Student: The starting design is a nanobody against a GIY-YIG nuclease family protein from Cyanophyceae.

Target: MSSGIFAVATIGNYRLYVGESHQLKPRWTKMMTLLAQGTFPSQKIQQAWEESSKDRRFTFHTAKEISDDAKLFNYRQFLKDTESDRELAP

Starting design: DVQLVESGGGVVQPGGSLRLSCVASGYTSGLSSMGWYRQAPGKEREKVAHIYGNGGTNYADSAKGRFTISRDESKNTVYLQMNSLRPEDTAAYYCRAVDAARDVKYWGQGTLVTVSS

Folding the sequences together gives this model.
Amino acid sequence: MSSGIFAVATIGNYRLYVGESHQLKPRWTKMMTLLAQGTFPSQKIQQAWEESSKDRRFTFHTAKEISDDAKLFNYRQFLKDTESDRELAP
Amino acid sequence: DVQLVESGGGVVQPGGSLRLSCVASGYTSGLSSMGWYRQAPGKEREKVAHIYGNGGTNYADSAKGRFTISRDESKNTVYLQMNSLRPEDTAAYYCRAVDAARDVKYWGQGTLVTVSS
Repeated sequence: MSSGIFAVATIGNYRLYVGESHQLKPRWTKMMTLLAQGTFPSQKIQQAWEESSKDRRFTFHTAKEISDDAKLFNYRQFLKDTESDRELAP
Repeated sequence: DVQLVESGGGVVQPGGSLRLSCVASGYTSGLSSMGWYRQAPGKEREKVAHIYGNGGTNYADSAKGRFTISRDESKNTVYLQMNSLRPEDTAAYYCRAVDAARDVKYWGQGTLVTVSS
């Protein structure tokens, strides 16, 4: 069962879903590699990363709080991460 | 440890074209993006265009439709093709490069573009 706590990165004016707390380190490491290469899938996140170095932080949230944030970048990954919780019935 | 050298500036009539070049040297493999800013006398430096590692581009509203940023296969040289130039485009144009991993930004010394009749 998941921890129920999910990490979001704030980068300037944007919020980016990263993963459940145990996935934070490996996923963030991969995201940082893409940001360093200038190849992050969202150009808005890439640009904000390069322009807003002082406005970067993590926040931690319940699944309910994430579900209500339709403007969260990478929201589809959150849906995938919680898919098993939604597929309890046969 | 990155050096940027701009060229291609000059004097041109309204409606004319110029192509700026910026050559990066040194540790260029760590650069995540390169682009152009400009500064007119008495004004703050403003973004004109940027190109990122995946080839994506970003333009200021004043440049859209008239300016095109590109780079060569080595990714060490970026170009700014400026068409339909106007007197308000008169400025010093500066190349900028970003090393996102080190959180470092590099600037060239600038090349002057003057648009006048």

With residues numbered sequentially along each chain, how does the nanobody sit?

Tutor: All the structures and binding effects here are computed, not measured. The nanobody lies against a largely helical patch. Its CDR1 residues Ser32 and Ser33 hydrogen-bond to target Glu50. In CDR2, Tyr52 rests against target Gln46, Gln47 and Glu50, while Gly53 and Asn54 bond backbone to backbone with target Gly38. The binder's Thr57 backbone bonds to target Gln43, and its Asn58 to target Gln47.

From CDR3, Val98 leans on target Glu50, Lys105 bonds to that residue's backbone, and Asp103 bonds to target Ser53. Framework Lys47 forms a salt bridge with target Glu51.

Student: What happens on changing the binder's Tyr52 to Gln?

Tutor: That candidate is predicted to bind far more weakly. Tyrosine lies across target Gln46, Gln47 and Glu50, but with glutamine no reliable binding arrangement emerges. A flexible amide probably cannot replace the ring's broad surface.

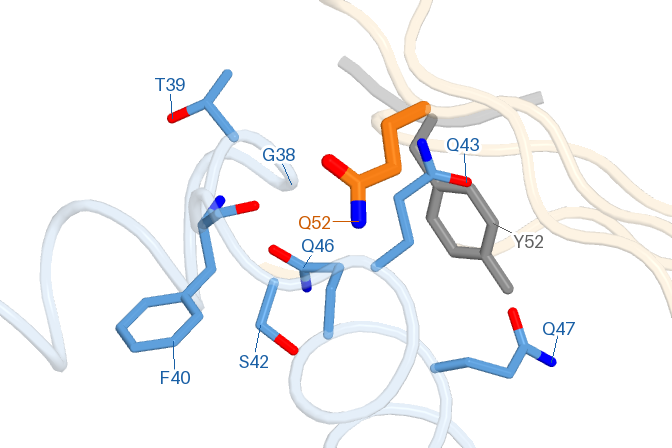
Binder Tyr52 to Gln, with the old side chain gray, the new one orange, and target residues including Gln43, Gln46 and Gln47 blue. The close-ups each come from a single predicted structure, whose polar contacts are dashed; the text goes by what most predictions agree on, which may be fewer bonds.

Student: What about Gly30 to Ser, Tyr52 to Gln and Gly53 to Arg together?

Tutor: Again, much weaker predicted binding than the start. Binder Gly30 only grazes target Ala36, Gly53 bonds to target Gly38, and their replacements cannot be placed reliably. Gln52 is damaging alone, so we learn little about the other two.

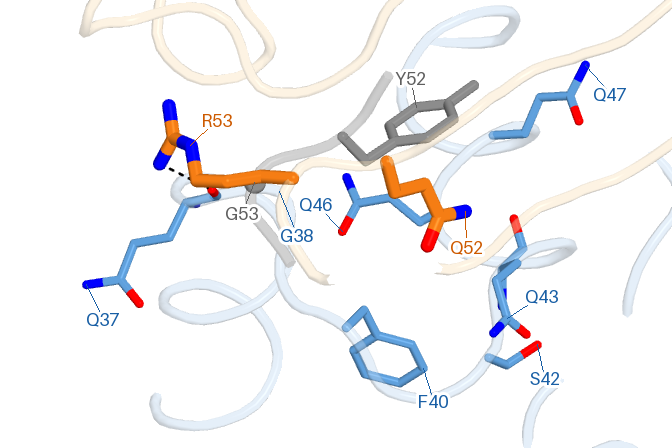
Binder Tyr52 to Gln and Gly53 to Arg, near target Gly38, Gln46 and Gln47.

Student: And Ser32 to Gln, in CDR1?

Tutor: It is expected to bind far more weakly. Serine hydrogen-bonds to target Glu50, whereas the variant has no dependable pose. Glutamine can also donate hydrogen bonds, so its extra length may be the problem.

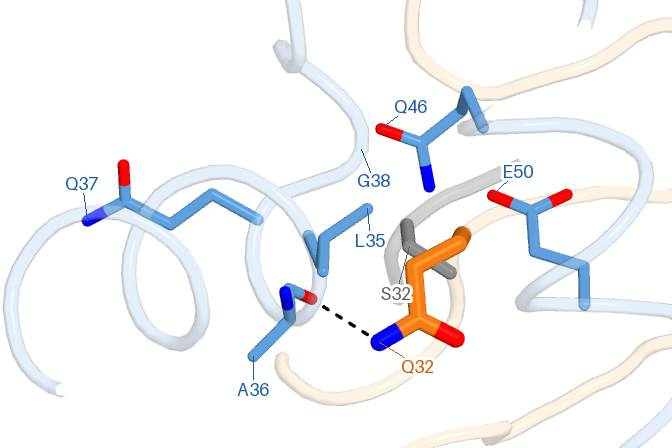
Binder Ser32 to Gln, with target Ala36, Gln46 and Glu50.

Student: How does Tyr52 to His fare?

Tutor: Predicted binding falls sharply, and the docking becomes uncertain. Histidine is aromatic, but its smaller, more polar ring may cover target Gln46 and Gln47 poorly.

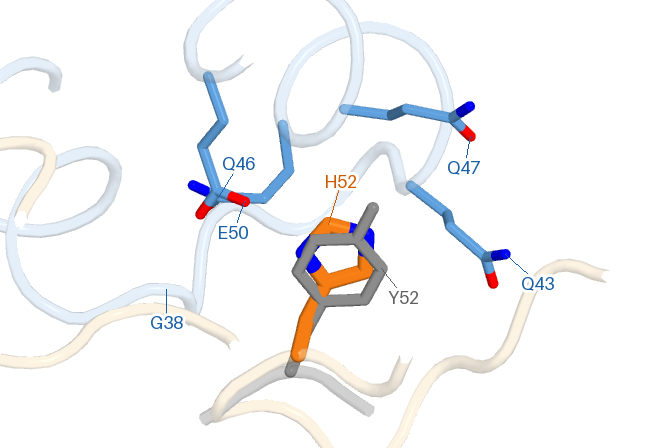
Binder Tyr52 to His, beside target Gln46, Gln47 and Glu50.

Student: Suppose we combine Ser33 to Val, Gly53 to Arg and Asn58 to Ser?

Tutor: This candidate is predicted to bind much more weakly, with no clear placement. Valine lacks the hydroxyl for bonding to target Glu50, and serine at binder position 58 may fall short of target Gln47. Either could matter, as could the arginine.

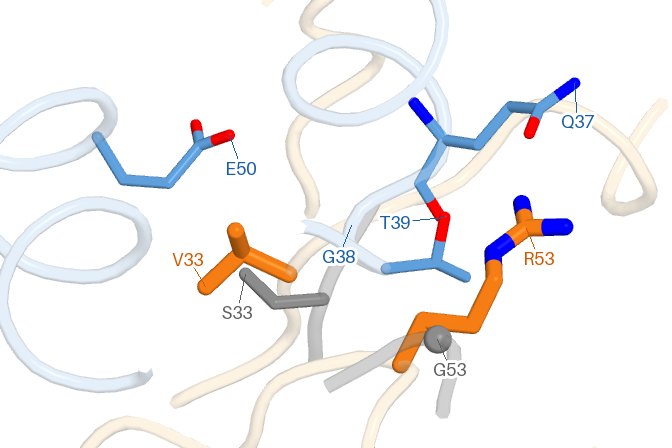
Binder Gly53 to Arg and Ser33 to Val, with target Gly38 and Glu50.

Student: What do Gly30 to Thr, Tyr52 to Lys and Ala101 to Pro do?

Tutor: They make computed binding far weaker, so the starting design remains the best design so far. Binder Gly30 and Ala101 only brush target Ala36, which makes the lost Tyr52 ring my main suspect. However, there is no trustworthy pose, and the other substitutions could reshape their loops.

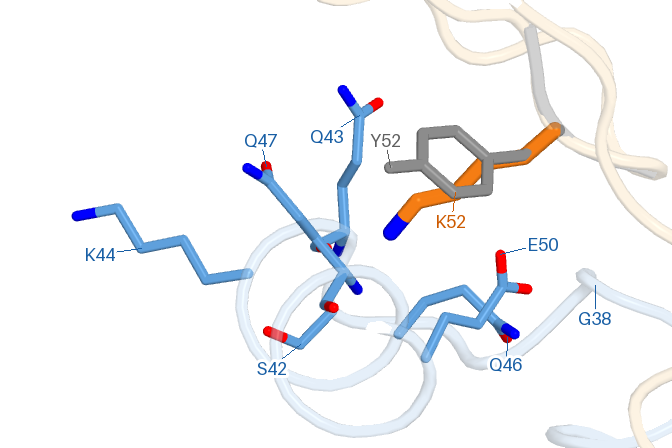
Binder Tyr52 to Lys, overlaid on the earlier pose near target Gln46, Gln47 and Glu50.

Student: What about Tyr52 to Phe, Gly53 to Asn and Asp103 to Glu?

Tutor: This candidate is predicted to bind more tightly and becomes the best design so far, with all three carried forward. Phe52 keeps the ring's contacts and adds target Gln43. Asn53 retains the backbone bond to target Gly38, nestles against target Gln37 and Gly38, and bonds to the Gln37 backbone. The longer Glu103 trades a hydrogen bond with target Ser53 for a salt bridge with target Arg56.

Elsewhere, binder Ala100 gains contact with target Ala36, while binder Thr57 loses its bond to target Gln43. No single substitution can take the credit.

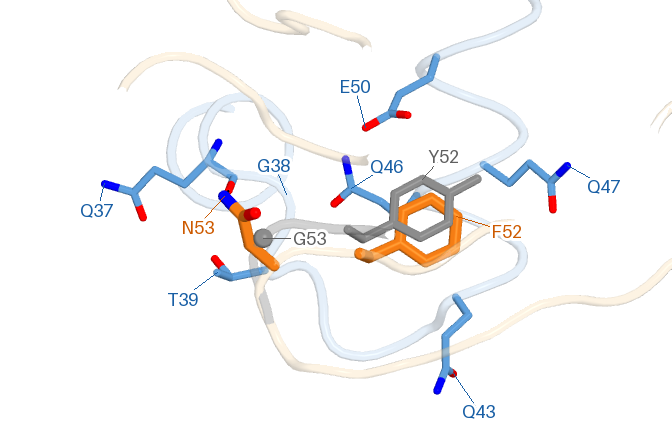
Binder Tyr52 to Phe and Gly53 to Asn, with target Gln37, Gly38, Gln43 and Gln47.

Student: From there, what does Val98 to Asn do?

Tutor: Predicted binding is about the same, so valine stays. Asparagine still rests on target Glu50 and adds a hydrogen bond to it, and binder Ala100 now touches it too. But binder Phe52 loses its packing against target Glu50, as does binder Asn53 against target Gln37. The gains and losses may cancel.

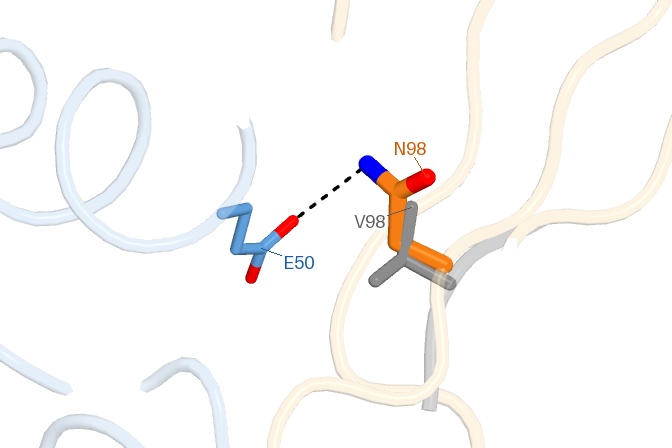
Binder Val98 to Asn, beside target Glu50.

Student: And Asn53 to Gln, Asn58 to Tyr and Val98 to Lys?

Tutor: That combination is modelled to bind far more weakly than the best design so far. The outgoing residues touch target Gln37, Gly38, Gln47 and Glu50, and every replacement is larger. Crowding is plausible, but the complex is too uncertain to show it.

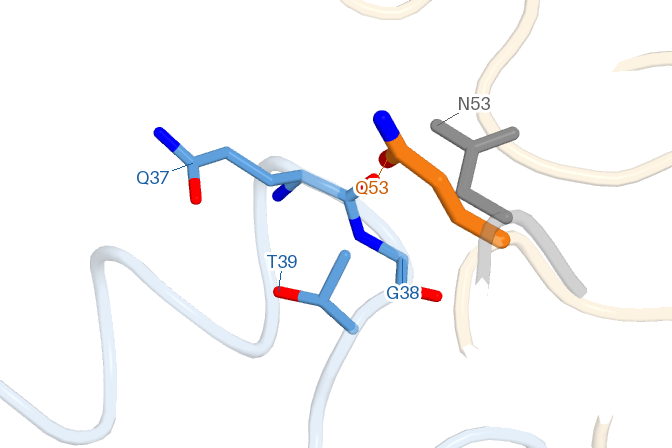
Binder Asn53 to Gln, overlaid on the earlier pose near target Gln37, Gly38 and Thr39.

Student: How does Asn58 to Leu compare?

Tutor: It is predicted to bind more tightly, and Leu58 joins the best design so far. Asparagine touches and hydrogen-bonds to target Gln47. Leucine gives up that bond but spreads across target Gln43, Lys44 and Gln47. These polar residues have hydrocarbon stems, which probably suit a nonpolar neighbour. Binder Lys47 also now rests on and bonds to target Gln47, perhaps compensating, although binder Phe52 loses its contact with target Glu50.

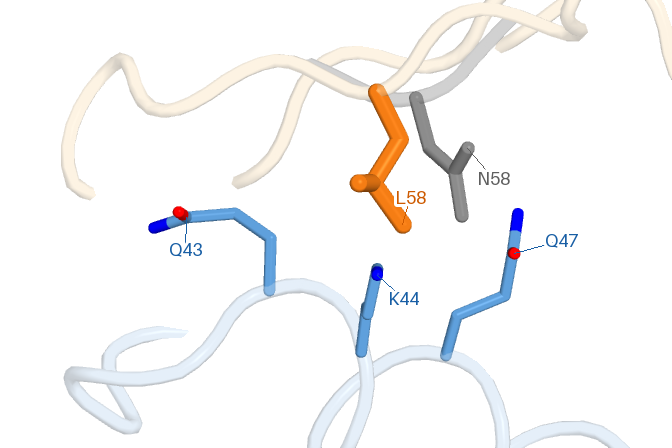
Binder Asn58 to Leu, with target Gln43, Lys44 and Gln47.

Student: What follows from Ser33 to Thr, Phe52 to Leu and Lys105 to Leu?

Tutor: A large drop in predicted binding, without a credible pose. By now binder Lys105 only skims target Glu50 and Glu51. Likelier causes are removing the ring from target Gln43, Gln46 and Gln47, or adding a methyl beside the hydroxyl that bonds to target Glu50.

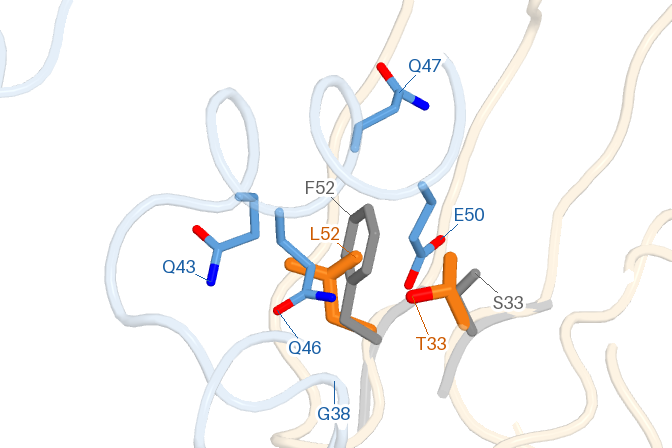
Binder Phe52 to Leu and Ser33 to Thr, overlaid on the earlier pose near target Gln46, Gln47 and Glu50.

Student: And Phe52 to His alone?

Tutor: The candidate is expected to bind far more weakly. Phenylalanine covers target Gln43, Gln46 and Gln47, while histidine gives no convincing complex. This echoes the earlier histidine result and suggests that aromaticity alone is insufficient.

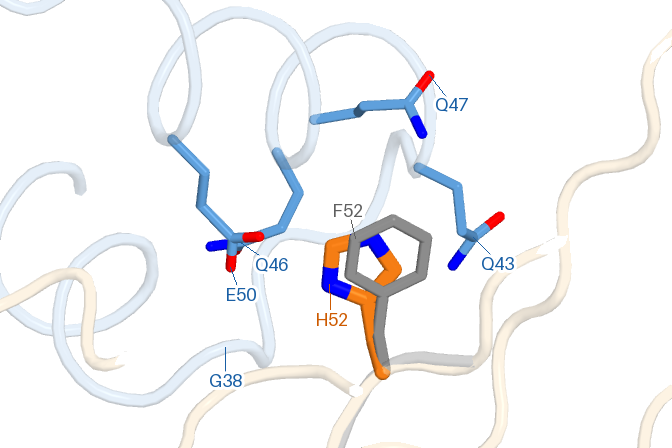
Binder Phe52 to His, overlaid on the earlier pose near target Gln43, Gln46 and Gln47.

Student: What about Ser33 to Lys, Asn53 to Ser and Asn54 to Thr?

Tutor: Computed binding is much weaker, and the new contacts are unclear. Lysine might seem a natural partner for target Glu50, but it may not fit where serine does. The other substitutions could disturb the bond to target Gln37 and the packing against target Thr39, so the cause stays unresolved.

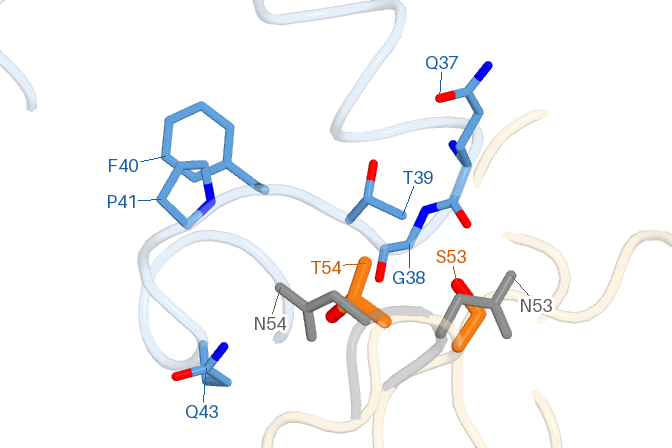
Binder Asn54 to Thr and Asn53 to Ser, overlaid on the earlier pose near target Gln37, Gly38 and Thr39.

Student: How about Ser32 to Asp, Asn54 to Phe and Val98 to Thr?

Tutor: This one is predicted to bind far more weakly and has no settled position. Aspartate replaces a hydrogen-bond partner of target Glu50 with a like charge, which probably repels it. Changes where binder Asn54 meets target Thr39 and binder Val98 meets target Glu50 may contribute.

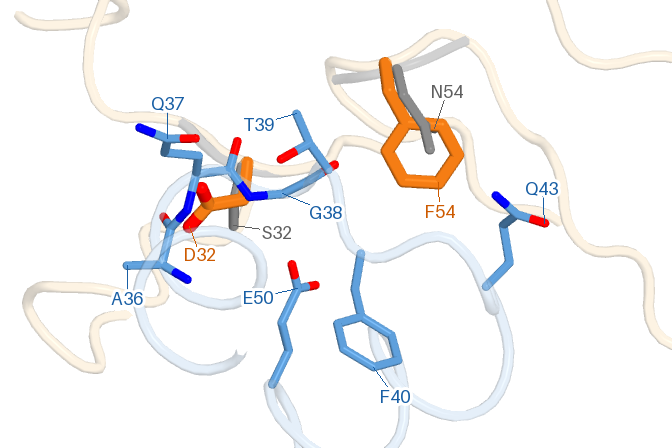
Binder Asn54 to Phe and Ser32 to Asp, overlaid on the earlier pose near target Thr39 and Glu50.

Student: What happens with Phe52 to Tyr, Asn53 to Lys and Leu58 to Asn?

Tutor: Predicted binding weakens greatly. The candidate gives up the leucine lying across target Gln43, Lys44 and Gln47, and the asparagine bonded to target Gln37. Yet Tyr52 and Asn58 both make contacts in the starting design, so the contacts do not fully explain why no reliable pose appears.

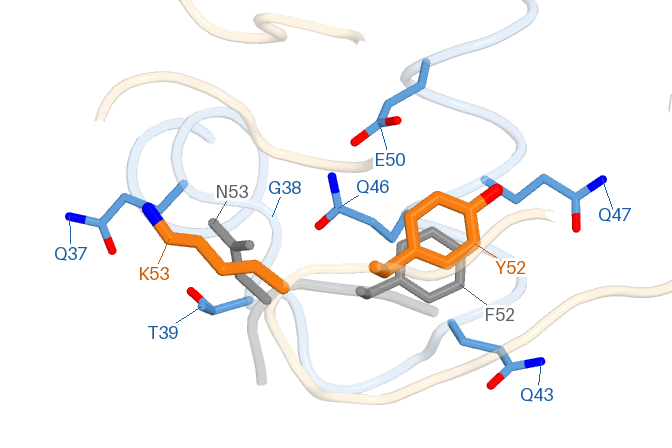
Binder Phe52 to Tyr and Asn53 to Lys, with target Gln37, Gly38, Gln46 and Gln47.

Student: And Asn53 to Lys by itself?

Tutor: It is predicted to bind about as tightly as the best design so far, which keeps Asn53. Lysine loses the bond to target Gln37 but preserves the packing and backbone bond with target Gly38. The Gln37 bond therefore seems dispensable, and the previous candidate's drop probably involves its other substitutions, alone or combined with lysine.

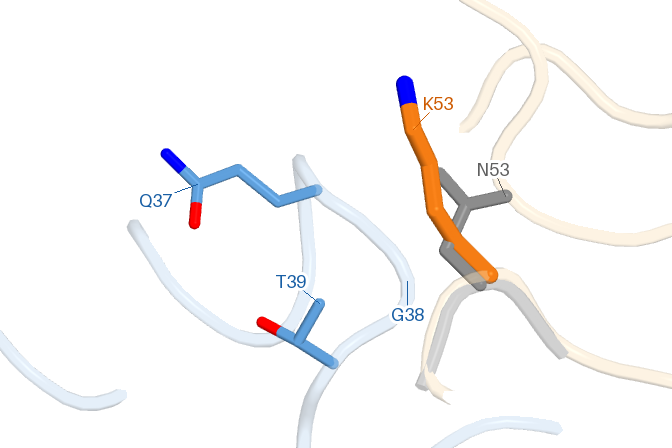
Binder Asn53 to Lys, beside target Gln37, Gly38 and Thr39.

Student: What does Ser32 to His do?

Tutor: The nanobody is predicted to bind far more weakly, so serine stays. Its hydrogen bond to target Glu50 gives way to an uncertain complex. As with glutamine, the replacement may be too large for the site.

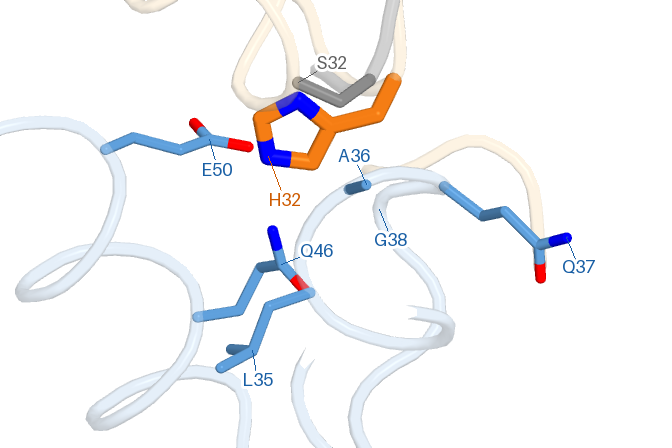
Binder Ser32 to His, overlaid on the earlier pose near target Ala36, Gln46 and Glu50.

Student: Which design is best overall?

Tutor: The one carrying Tyr52 to Phe, Gly53 to Asn, Asn58 to Leu and Asp103 to Glu. It is predicted to bind far more tightly than the start, with moderate confidence in the modelled interface.

Final design: DVQLVESGGGVVQPGGSLRLSCVASGYTSGLSSMGWYRQAPGKEREKVAHIFNNGGTLYADSAKGRFTISRDESKNTVYLQMNSLRPEDTAAYYCRAVDAAREVKYWGQGTLVTVSS

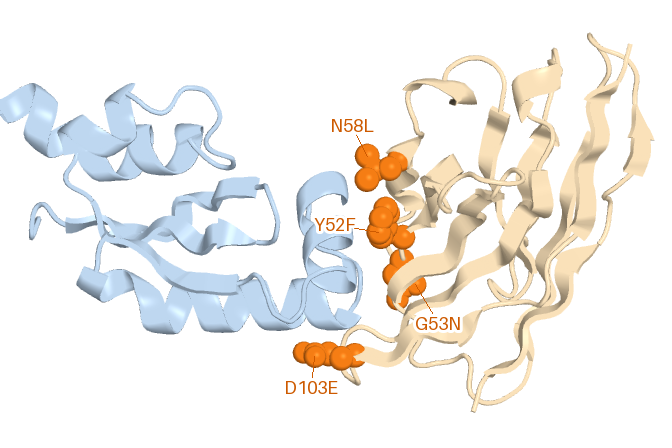
The whole final complex, with the target pale blue, the binder pale orange and side chains that differ from the start as orange spheres.

Student: So what does this target want from a binder?

Tutor: The predictions favor a six-membered aromatic ring at binder position 52, phenylalanine in the best design, against target Gln43, Gln46 and Gln47. Nearby, they favor leucine over asparagine at 58. They also favor small hydrogen-bond donors facing target Glu50, namely binder Ser32 and Ser33, though only Ser32 is tested alone.

Complementary charges surround this core: binder Lys47 and Arg96 pair with target Glu51, and binder Glu103 with target Arg56. Binder Tyr37 and His50 hydrogen-bond to target Glu51 and Gln47, respectively. None of these contacts is tested separately.

There is more freedom at binder position 53, where asparagine and lysine both keep the backbone bond to target Gly38, and at 98, which accepts valine or asparagine. The predictions argue against glutamine or histidine at binder positions 32 and 52. More tentatively, since those substitutions come in groups, they also discourage lysine or leucine at 52, a negative charge at 32, and anything bulkier than serine at 33.